Q: Which protein is the target, and where on it does the binder sit? Here are the two starting sequences, with residues numbered sequentially along each chain as shown.
Target, an FHA domain-containing protein from Bacteroidales: MKLLKIGSSSSSNIVLNSEFVSSHHAEILLLDSGEIILEDKNSTNGTFVGGKKITPNKEVTLNSAAF
Starting binder, a nanobody: DVQLVESGGGLVQPGGSLRLSCAYSGSTSRDFDIDWYRQAPGKERELVAGIGIRADGSADSTNYADSVKGRFTISRDSAKNTVYLQMNSLKPEDTAVYYCNARLSLGVISFQYWGQGTQVTVSS

A: The sequence may be one domain of a larger protein; FHA domains are best known for recognizing phosphothreonine in partner proteins. The structures and the outcomes of every change discussed here are computational predictions, not laboratory measurements. The site combines greasy strand residues, such as the target's I6, L16, L38 and L62, with loops that include N17 to V21, T44 to G50, A66 and F67. The nanobody reaches it mainly through CDR3. Its L106 rests against the target's F67, I109 sits among L38, L62 and F67, and F111 lies against I6, L16 and H25. Q112 touches F48, while the backbones of V108 and S110 hydrogen-bond with the target's backbone.

Q: The first round makes two changes in CDR3, L106E and I109V. How does the pair fare?

A: It is less likely to bind, by the model, so the starting design remains the best design so far. L106 had packed on the target's F67, and I109 on L38, L62 and F67; for the variant, the model settles on no reliable placement. A likely reason is that glutamate brings a negative charge to a greasy spot, though the round cannot separate its effect from that of the smaller valine.

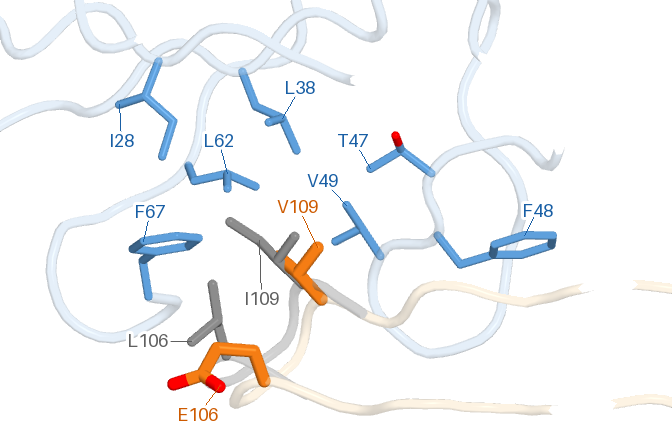
L106E and I109V on the binder, with target residues including L38, L62 and F67; the old side chains are gray, the new ones orange and the target's residues blue. Each close-up shows one of several predicted models, with close polar atoms joined by dashes; the text goes by what most predictions agree on, which may be fewer bonds.

Q: What about L104F together with Q112F, also in CDR3?

A: This pair is predicted to destabilize the complex, and it is not carried forward. L104 had no lasting contact with the target, while Q112 lay against F48. The variant's pose is too uncertain to say what either phenylalanine touches. The added bulk may be hard to fit, but which of the two matters more stays open.

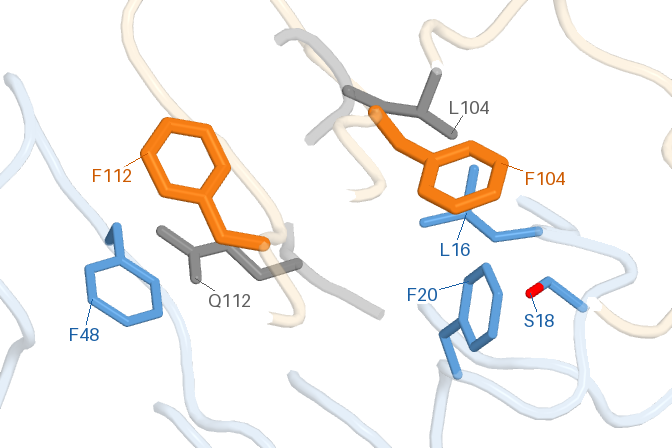
L104F and Q112F on the binder, with the target's L16, S18, F20 and F48.

Q: The next round changes one residue near the end of CDR3, S110L. What happens?

A: The change is computed to be unfavorable, and the starting design still stands. S110 pairs with the target's F48 through a backbone-to-backbone hydrogen bond, and its side chain has no listed contact of its own. With leucine there, the binding pose can no longer be trusted. The contacts don't explain the result, since the serine side chain had little to lose.

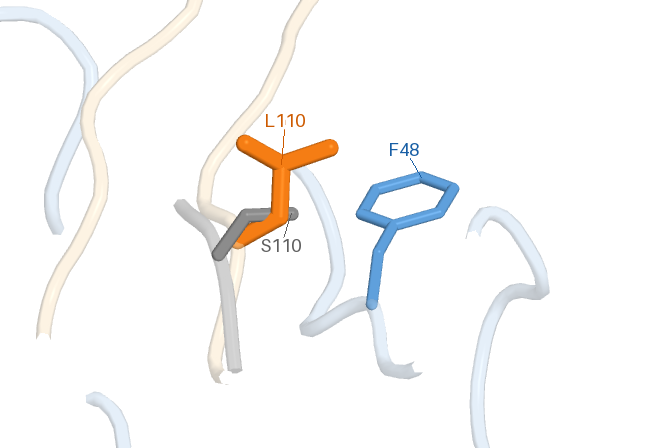
S110L on the binder, beside the target's F48.

Q: A102V and L104I come next, both in CDR3. How do they do?

A: Together they are predicted to stabilize the complex, and the double variant becomes the best design so far. Neither A102 nor L104 had a steady contact before. Now V102 packs on the target's F20, and I104 makes slight contact with L16, S18 and V21, although I109 loses its contact with F67. Valine's larger greasy side chain probably helps at F20, but the gain belongs to the pair.

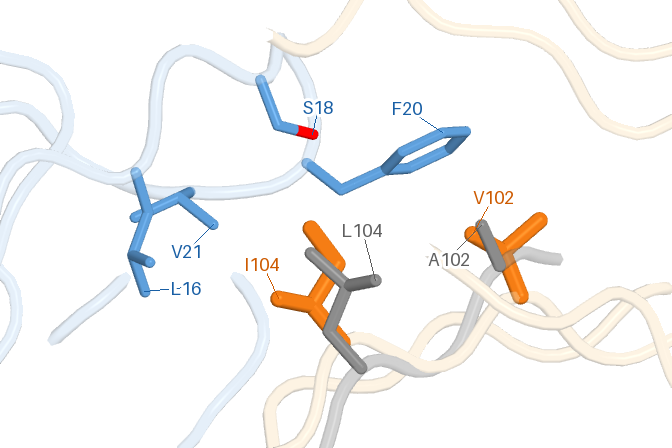
A102V and L104I on the binder, with the target's L16, S18, F20 and V21.

Q: Now a change in CDR1, R30L. What does the model say?

A: It is less likely to bind, by the model, and R30 stays. The arginine packs on the target's L16; the leucine does too, and also touches N17. Contact is therefore not what is lost. Giving up the arginine's positive charge may play a part, but the listed contacts don't show how.

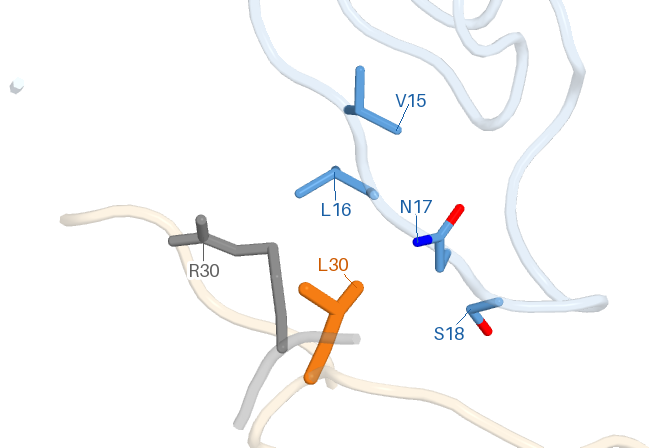
R30L on the binder, with the target's V15, L16, N17 and S18.

Q: And F111L, back in CDR3?

A: This one is computed to be strongly unfavorable, so the phenylalanine is kept. F111 packs on the target's I6, L16, H25 and T47, a broad set of neighbors for one side chain. The model finds no dependable pose for the leucine variant. Leucine is greasy too, but smaller and without an aromatic ring, so it probably cannot cover the same surface.

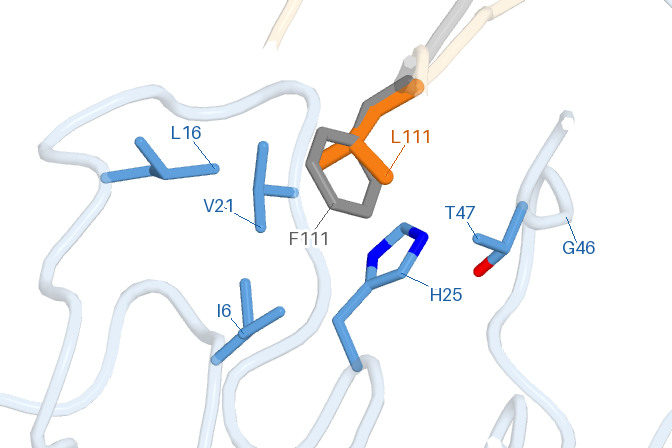
F111L on the binder, with the target's I6, L16, V21, H25, G46 and T47.

Q: Y113Q follows, at the far end of CDR3. Does it matter?

A: It does: the change is computed to be favorable, and it joins the best design so far. Y113 packed on the target's F20 and N45, and Q113 keeps both contacts. Nearby, I104 now packs on F20 as well. The smaller glutamine may leave more room around F20, though the contacts at position 113 itself don't account for the gain.

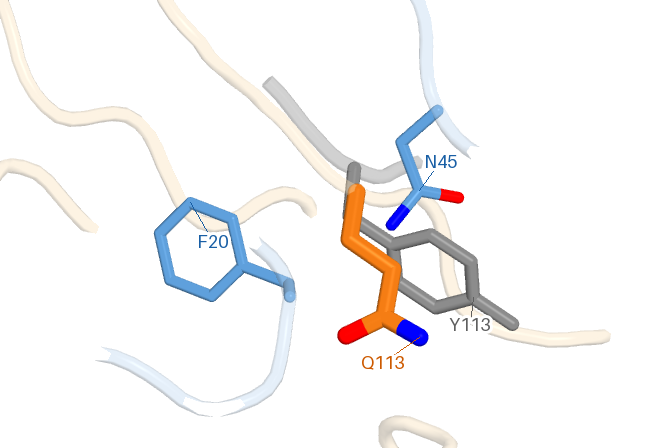
Y113Q on the binder, with the target's F20 and N45.

Q: Position 110 changes again in the next round, this time as S110I. How does it turn out?

A: The variant is more likely to bind, by the model, and becomes the best design so far. I110 keeps the backbone hydrogen bond with the target's F48 and adds packing on it. I109 also gains a contact with I28, while V108 loses its backbone bond with G50. Greasy contact with F48 is the likely benefit. Leucine is just as greasy and fared worse in the starting design, so shape or the changed surroundings may matter too.

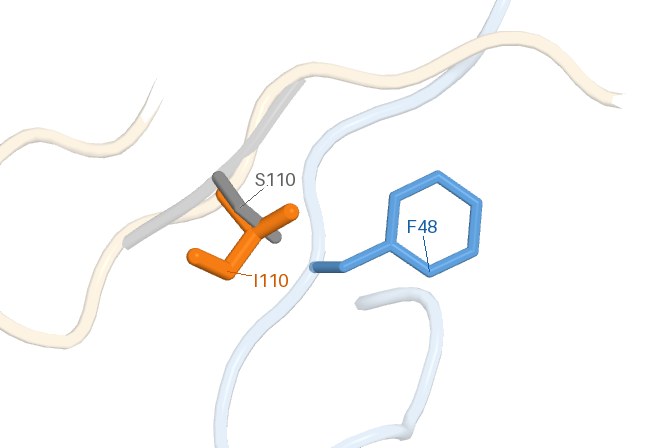
S110I on the binder, beside the target's F48.

Q: What of L106N, in the middle of CDR3?

A: It is predicted to destabilize the complex strongly, and L106 is retained. The leucine now packs on the target's I14 and F67, both greasy. With asparagine, the model gives no pose worth interpreting. A polar side chain probably pays a price for being placed among such neighbors.

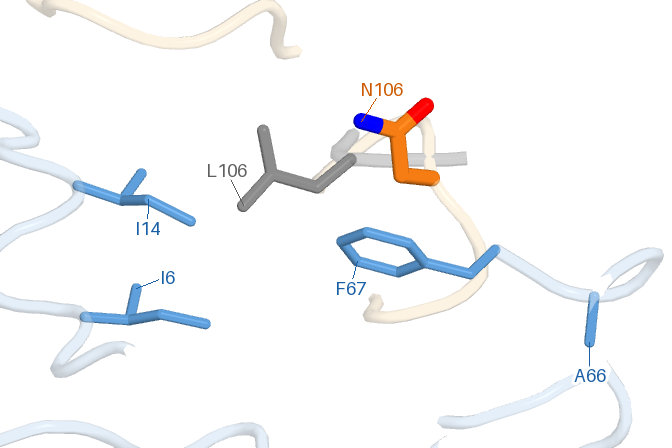
L106N on the binder, with the target's I6, I14, A66 and F67.

Q: The following round pairs I104V with L106R. What is the result?

A: The pair is much less likely to bind, by the model, and is set aside. I104 had packed on the target's L16 and F20, and L106 on I14 and F67, but the variant's placement is unclear. Arginine's charge is probably a poor match for the greasy surroundings of position 106, where asparagine alone already fared far worse. How much I104V adds can't be told from this round.

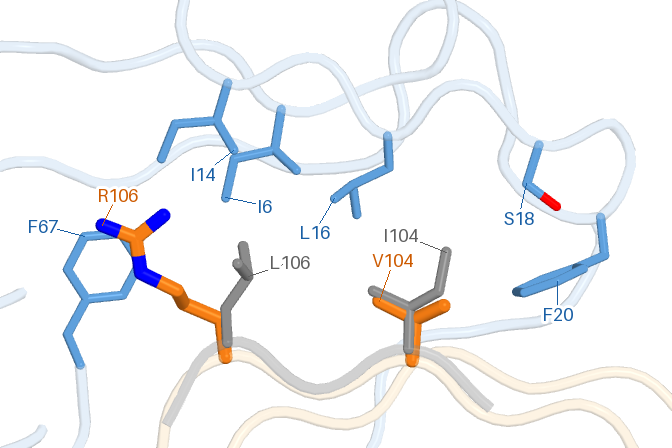
I104V and L106R on the binder, with the target's I6, I14, L16, S18, F20 and F67.

Q: Next is T28H, in CDR1. Any effect?

A: By the model, the change is close to neutral, and T28 stays. The threonine has no firm contact with the target, and the histidine only grazes N17. With so little touching on either side, a flat result is unsurprising.

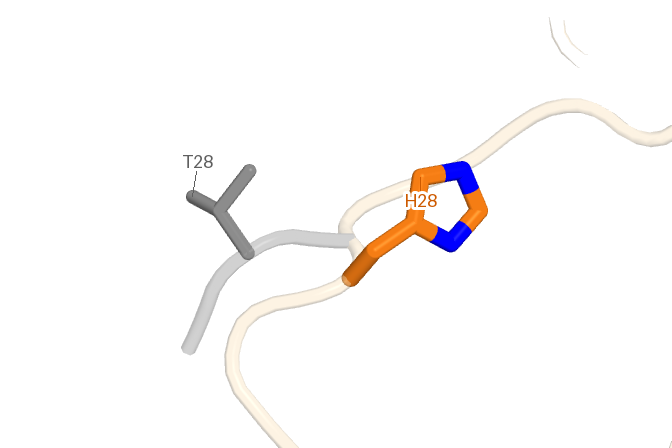
T28H on the binder, with no target residue close enough to be drawn.

Q: I104V is now tried by itself. How does that go?

A: It is computed to be unfavorable, and I104 remains. The isoleucine packs on the target's L16 and F20, whereas the valine keeps only F20. Valine is slightly smaller, which probably explains the lost contact with L16. With no other change present, this result does belong to position 104.

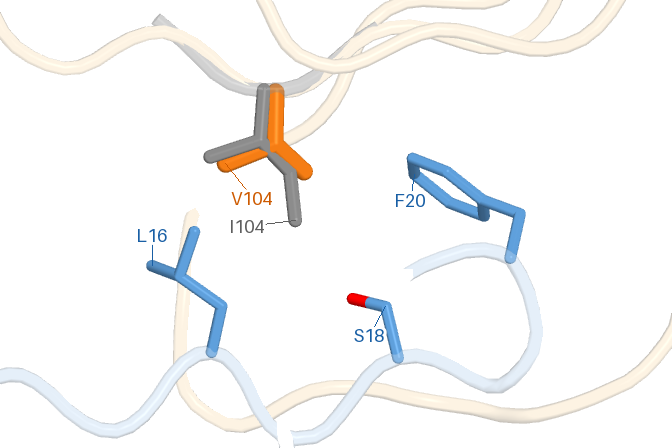
I104V on the binder, with the target's L16, S18 and F20.

Q: And Q112Y, near the end of CDR3?

A: The model expects this to destabilize the complex strongly, so Q112 is kept. The glutamine packs on the target's F48; for the tyrosine, no pose is reliable enough to read. The larger aromatic side chain may simply not fit, which would also agree with the poor showing of the pair that included Q112F.

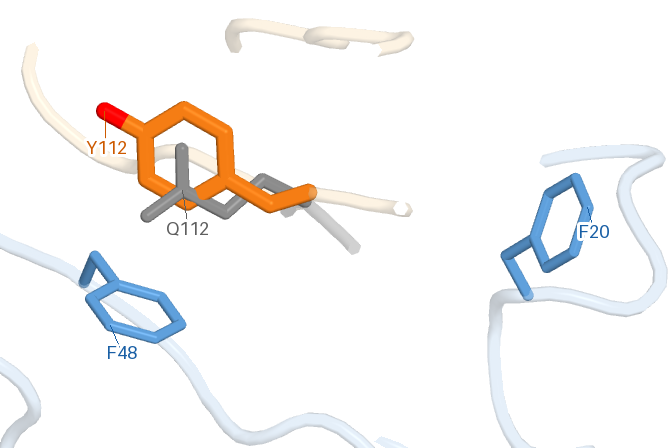
Q112Y on the binder, with the target's F20 and F48.

Q: The next change is G26P, in CDR1. What does it do?

A: It is predicted to stabilize the complex, and the variant becomes the best design so far. G26 had no lasting contact with the target, and P26 does little more than graze N17. The contacts alone don't explain the gain. Proline is much stiffer than glycine, so it may help hold the loop in a suitable shape.

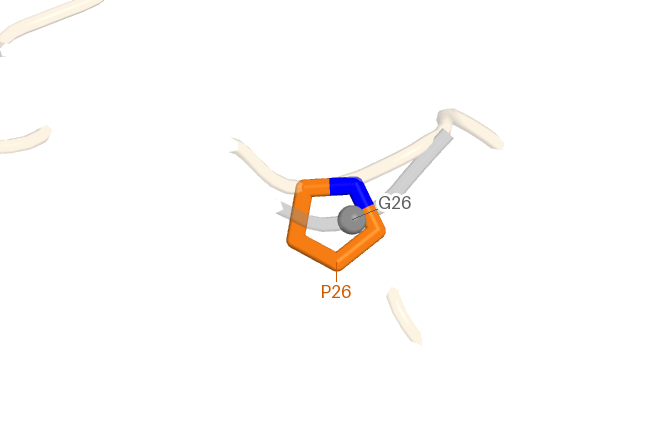
G26P on the binder, with no target residue close enough to be drawn.

Q: T28H comes up again, now beside P26. Is the answer different?

A: No, the model again sees no real difference, and T28 stays. This time the threonine has the light contact with the target's N17, and the histidine has none that lasts. So weak a contact seems to count for little in either direction.

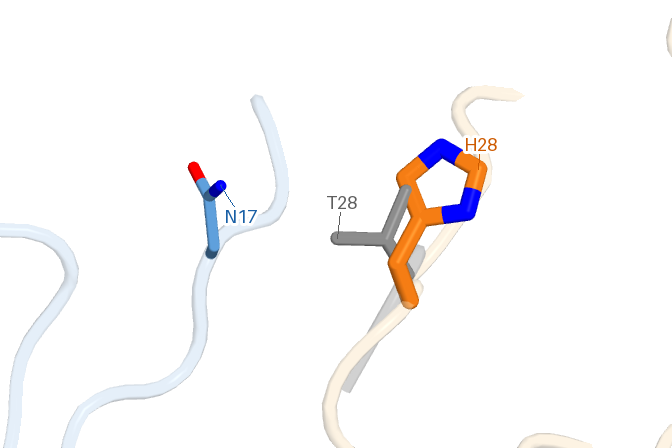
T28H on the binder, with the target's N17.

Q: What about its neighbor, S27V?

A: This change is computed to be favorable and is carried forward. S27 only brushed the target's N17 and S18, while V27 packs on S18. Around it, the backbone of P26 gains a hydrogen bond to S18, and T28 now hydrogen-bonds with N17, including backbone to backbone. S25 gives up its contacts with E19. The gain probably reflects CDR1 as a whole settling against this loop, more than valine's own contact.

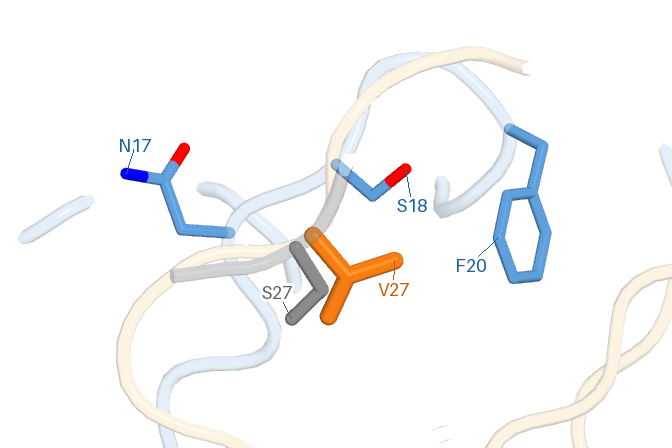
S27V on the binder, with the target's N17, S18 and F20.

Q: P26G puts glycine back at position 26. What follows?

A: The variant is much less likely to bind, by the model, and P26 remains. In the best design so far, the backbone of P26 hydrogen-bonds to the target's S18. With glycine, the model has no clear view of the complex. Glycine's greater flexibility may make that arrangement harder to hold, in keeping with the earlier gain from proline.

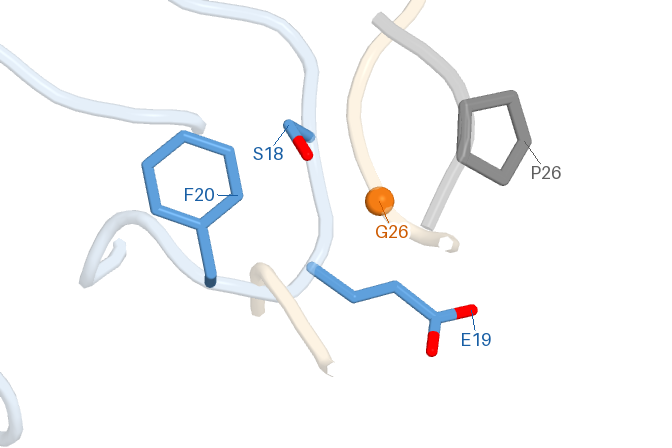
P26G on the binder, laid onto the earlier design's pose, with the target's S18, E19 and F20.

Q: I110S and Q113Y restore two starting residues at once. How do they fare?

A: The pair is predicted to destabilize the complex, and both I110 and Q113 stay. S110 keeps the backbone bond with the target's F48 but loses the packing on it; Y113 touches F20 and N45 just as Q113 did. V108 regains its bond with G50, yet P26 and V27 lose their contacts with S18, and L106 loses I6. Less greasy contact at F48 is a plausible cause, though the two changes aren't separated here.

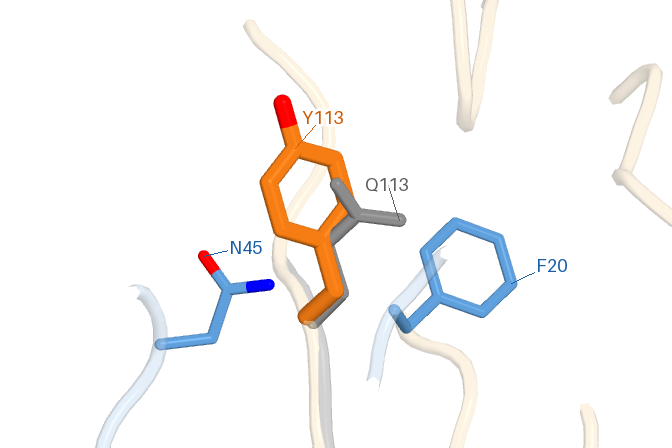
Q113Y on the binder, with the target's F20 and N45.

Q: And V102F, at the start of CDR3's contacts?

A: It is computed to be strongly unfavorable, so V102 is kept. Both side chains pack on the target's F20, so that contact survives. What disappears lies in CDR1: the hydrogen bonds from P26 to S18, between the backbones of T28 and N17, and from R30 to the backbone of V15. Phenylalanine's extra bulk may disturb that loop.

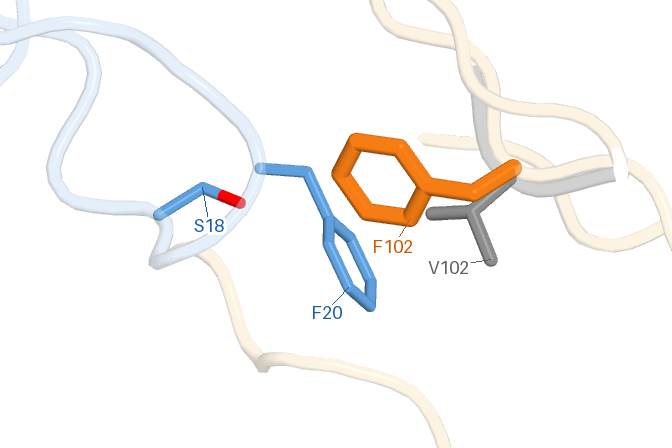
V102F on the binder, with the target's S18 and F20.

Q: Which design comes out best overall?

A: It is the one carrying G26P, S27V, A102V, L104I, S110I and Y113Q, and it is much more likely to bind than the starting design, by the model.
Final binder: DVQLVESGGGLVQPGGSLRLSCAYSPVTSRDFDIDWYRQAPGKERELVAGIGIRADGSADSTNYADSVKGRFTISRDSAKNTVYLQMNSLKPEDTAVYYCNVRISLGVIIFQQWGQGTQVTVSS
Its modelled interface is a confident one. CDR3 covers the greasy strands and F48, CDR1 hydrogen-bonds along V15, N17 and S18, and V2 in the framework packs on the target's E19.

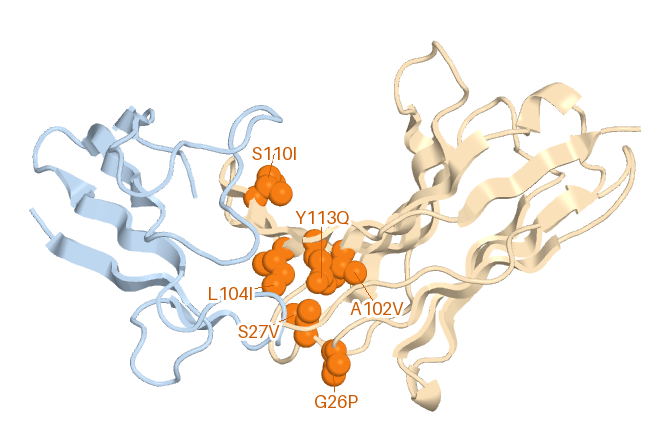
The whole final complex, with the target pale blue, the binder pale orange and the side chains that differ from the start shown as orange spheres.

Q: So what does this target want from a binder?

A: Above all, the predictions favor a greasy CDR3 core. At 111 they favor phenylalanine, set among the target's I6, L16, H25 and T47, with leucine far worse. At 106 they favor leucine: asparagine alone was far worse, and the pairs containing glutamate or arginine also lost. I109 sits among I28, L38 and L62, but it was changed only alongside L106E, so its own needs are unsettled.

Around the target's F20, fit seems to matter as much as greasiness. Valine at 102 is favored over phenylalanine, and isoleucine at 104 over valine. The gain from A102V and L104I was shared, so neither can claim it alone. At 113, glutamine is favored over tyrosine, for reasons the contacts leave unclear.

Beside F48, isoleucine at 110 is favored over serine; leucine lost there, but in an earlier design. Glutamine suits 112, where tyrosine was far worse and phenylalanine lost as part of a pair.

In CDR1, the predictions favor proline at 26 and valine at 27, which seem to help the loop meet N17 and S18. They also favor keeping arginine at 30, while threonine and histidine at 28 look interchangeable in the designs where they were compared.

What to avoid, then, is polar or charged side chains at 106, a smaller side chain at 111, and large aromatics at 102 or 112. These are computed preferences, and whether any of these designs really binds remains unknown.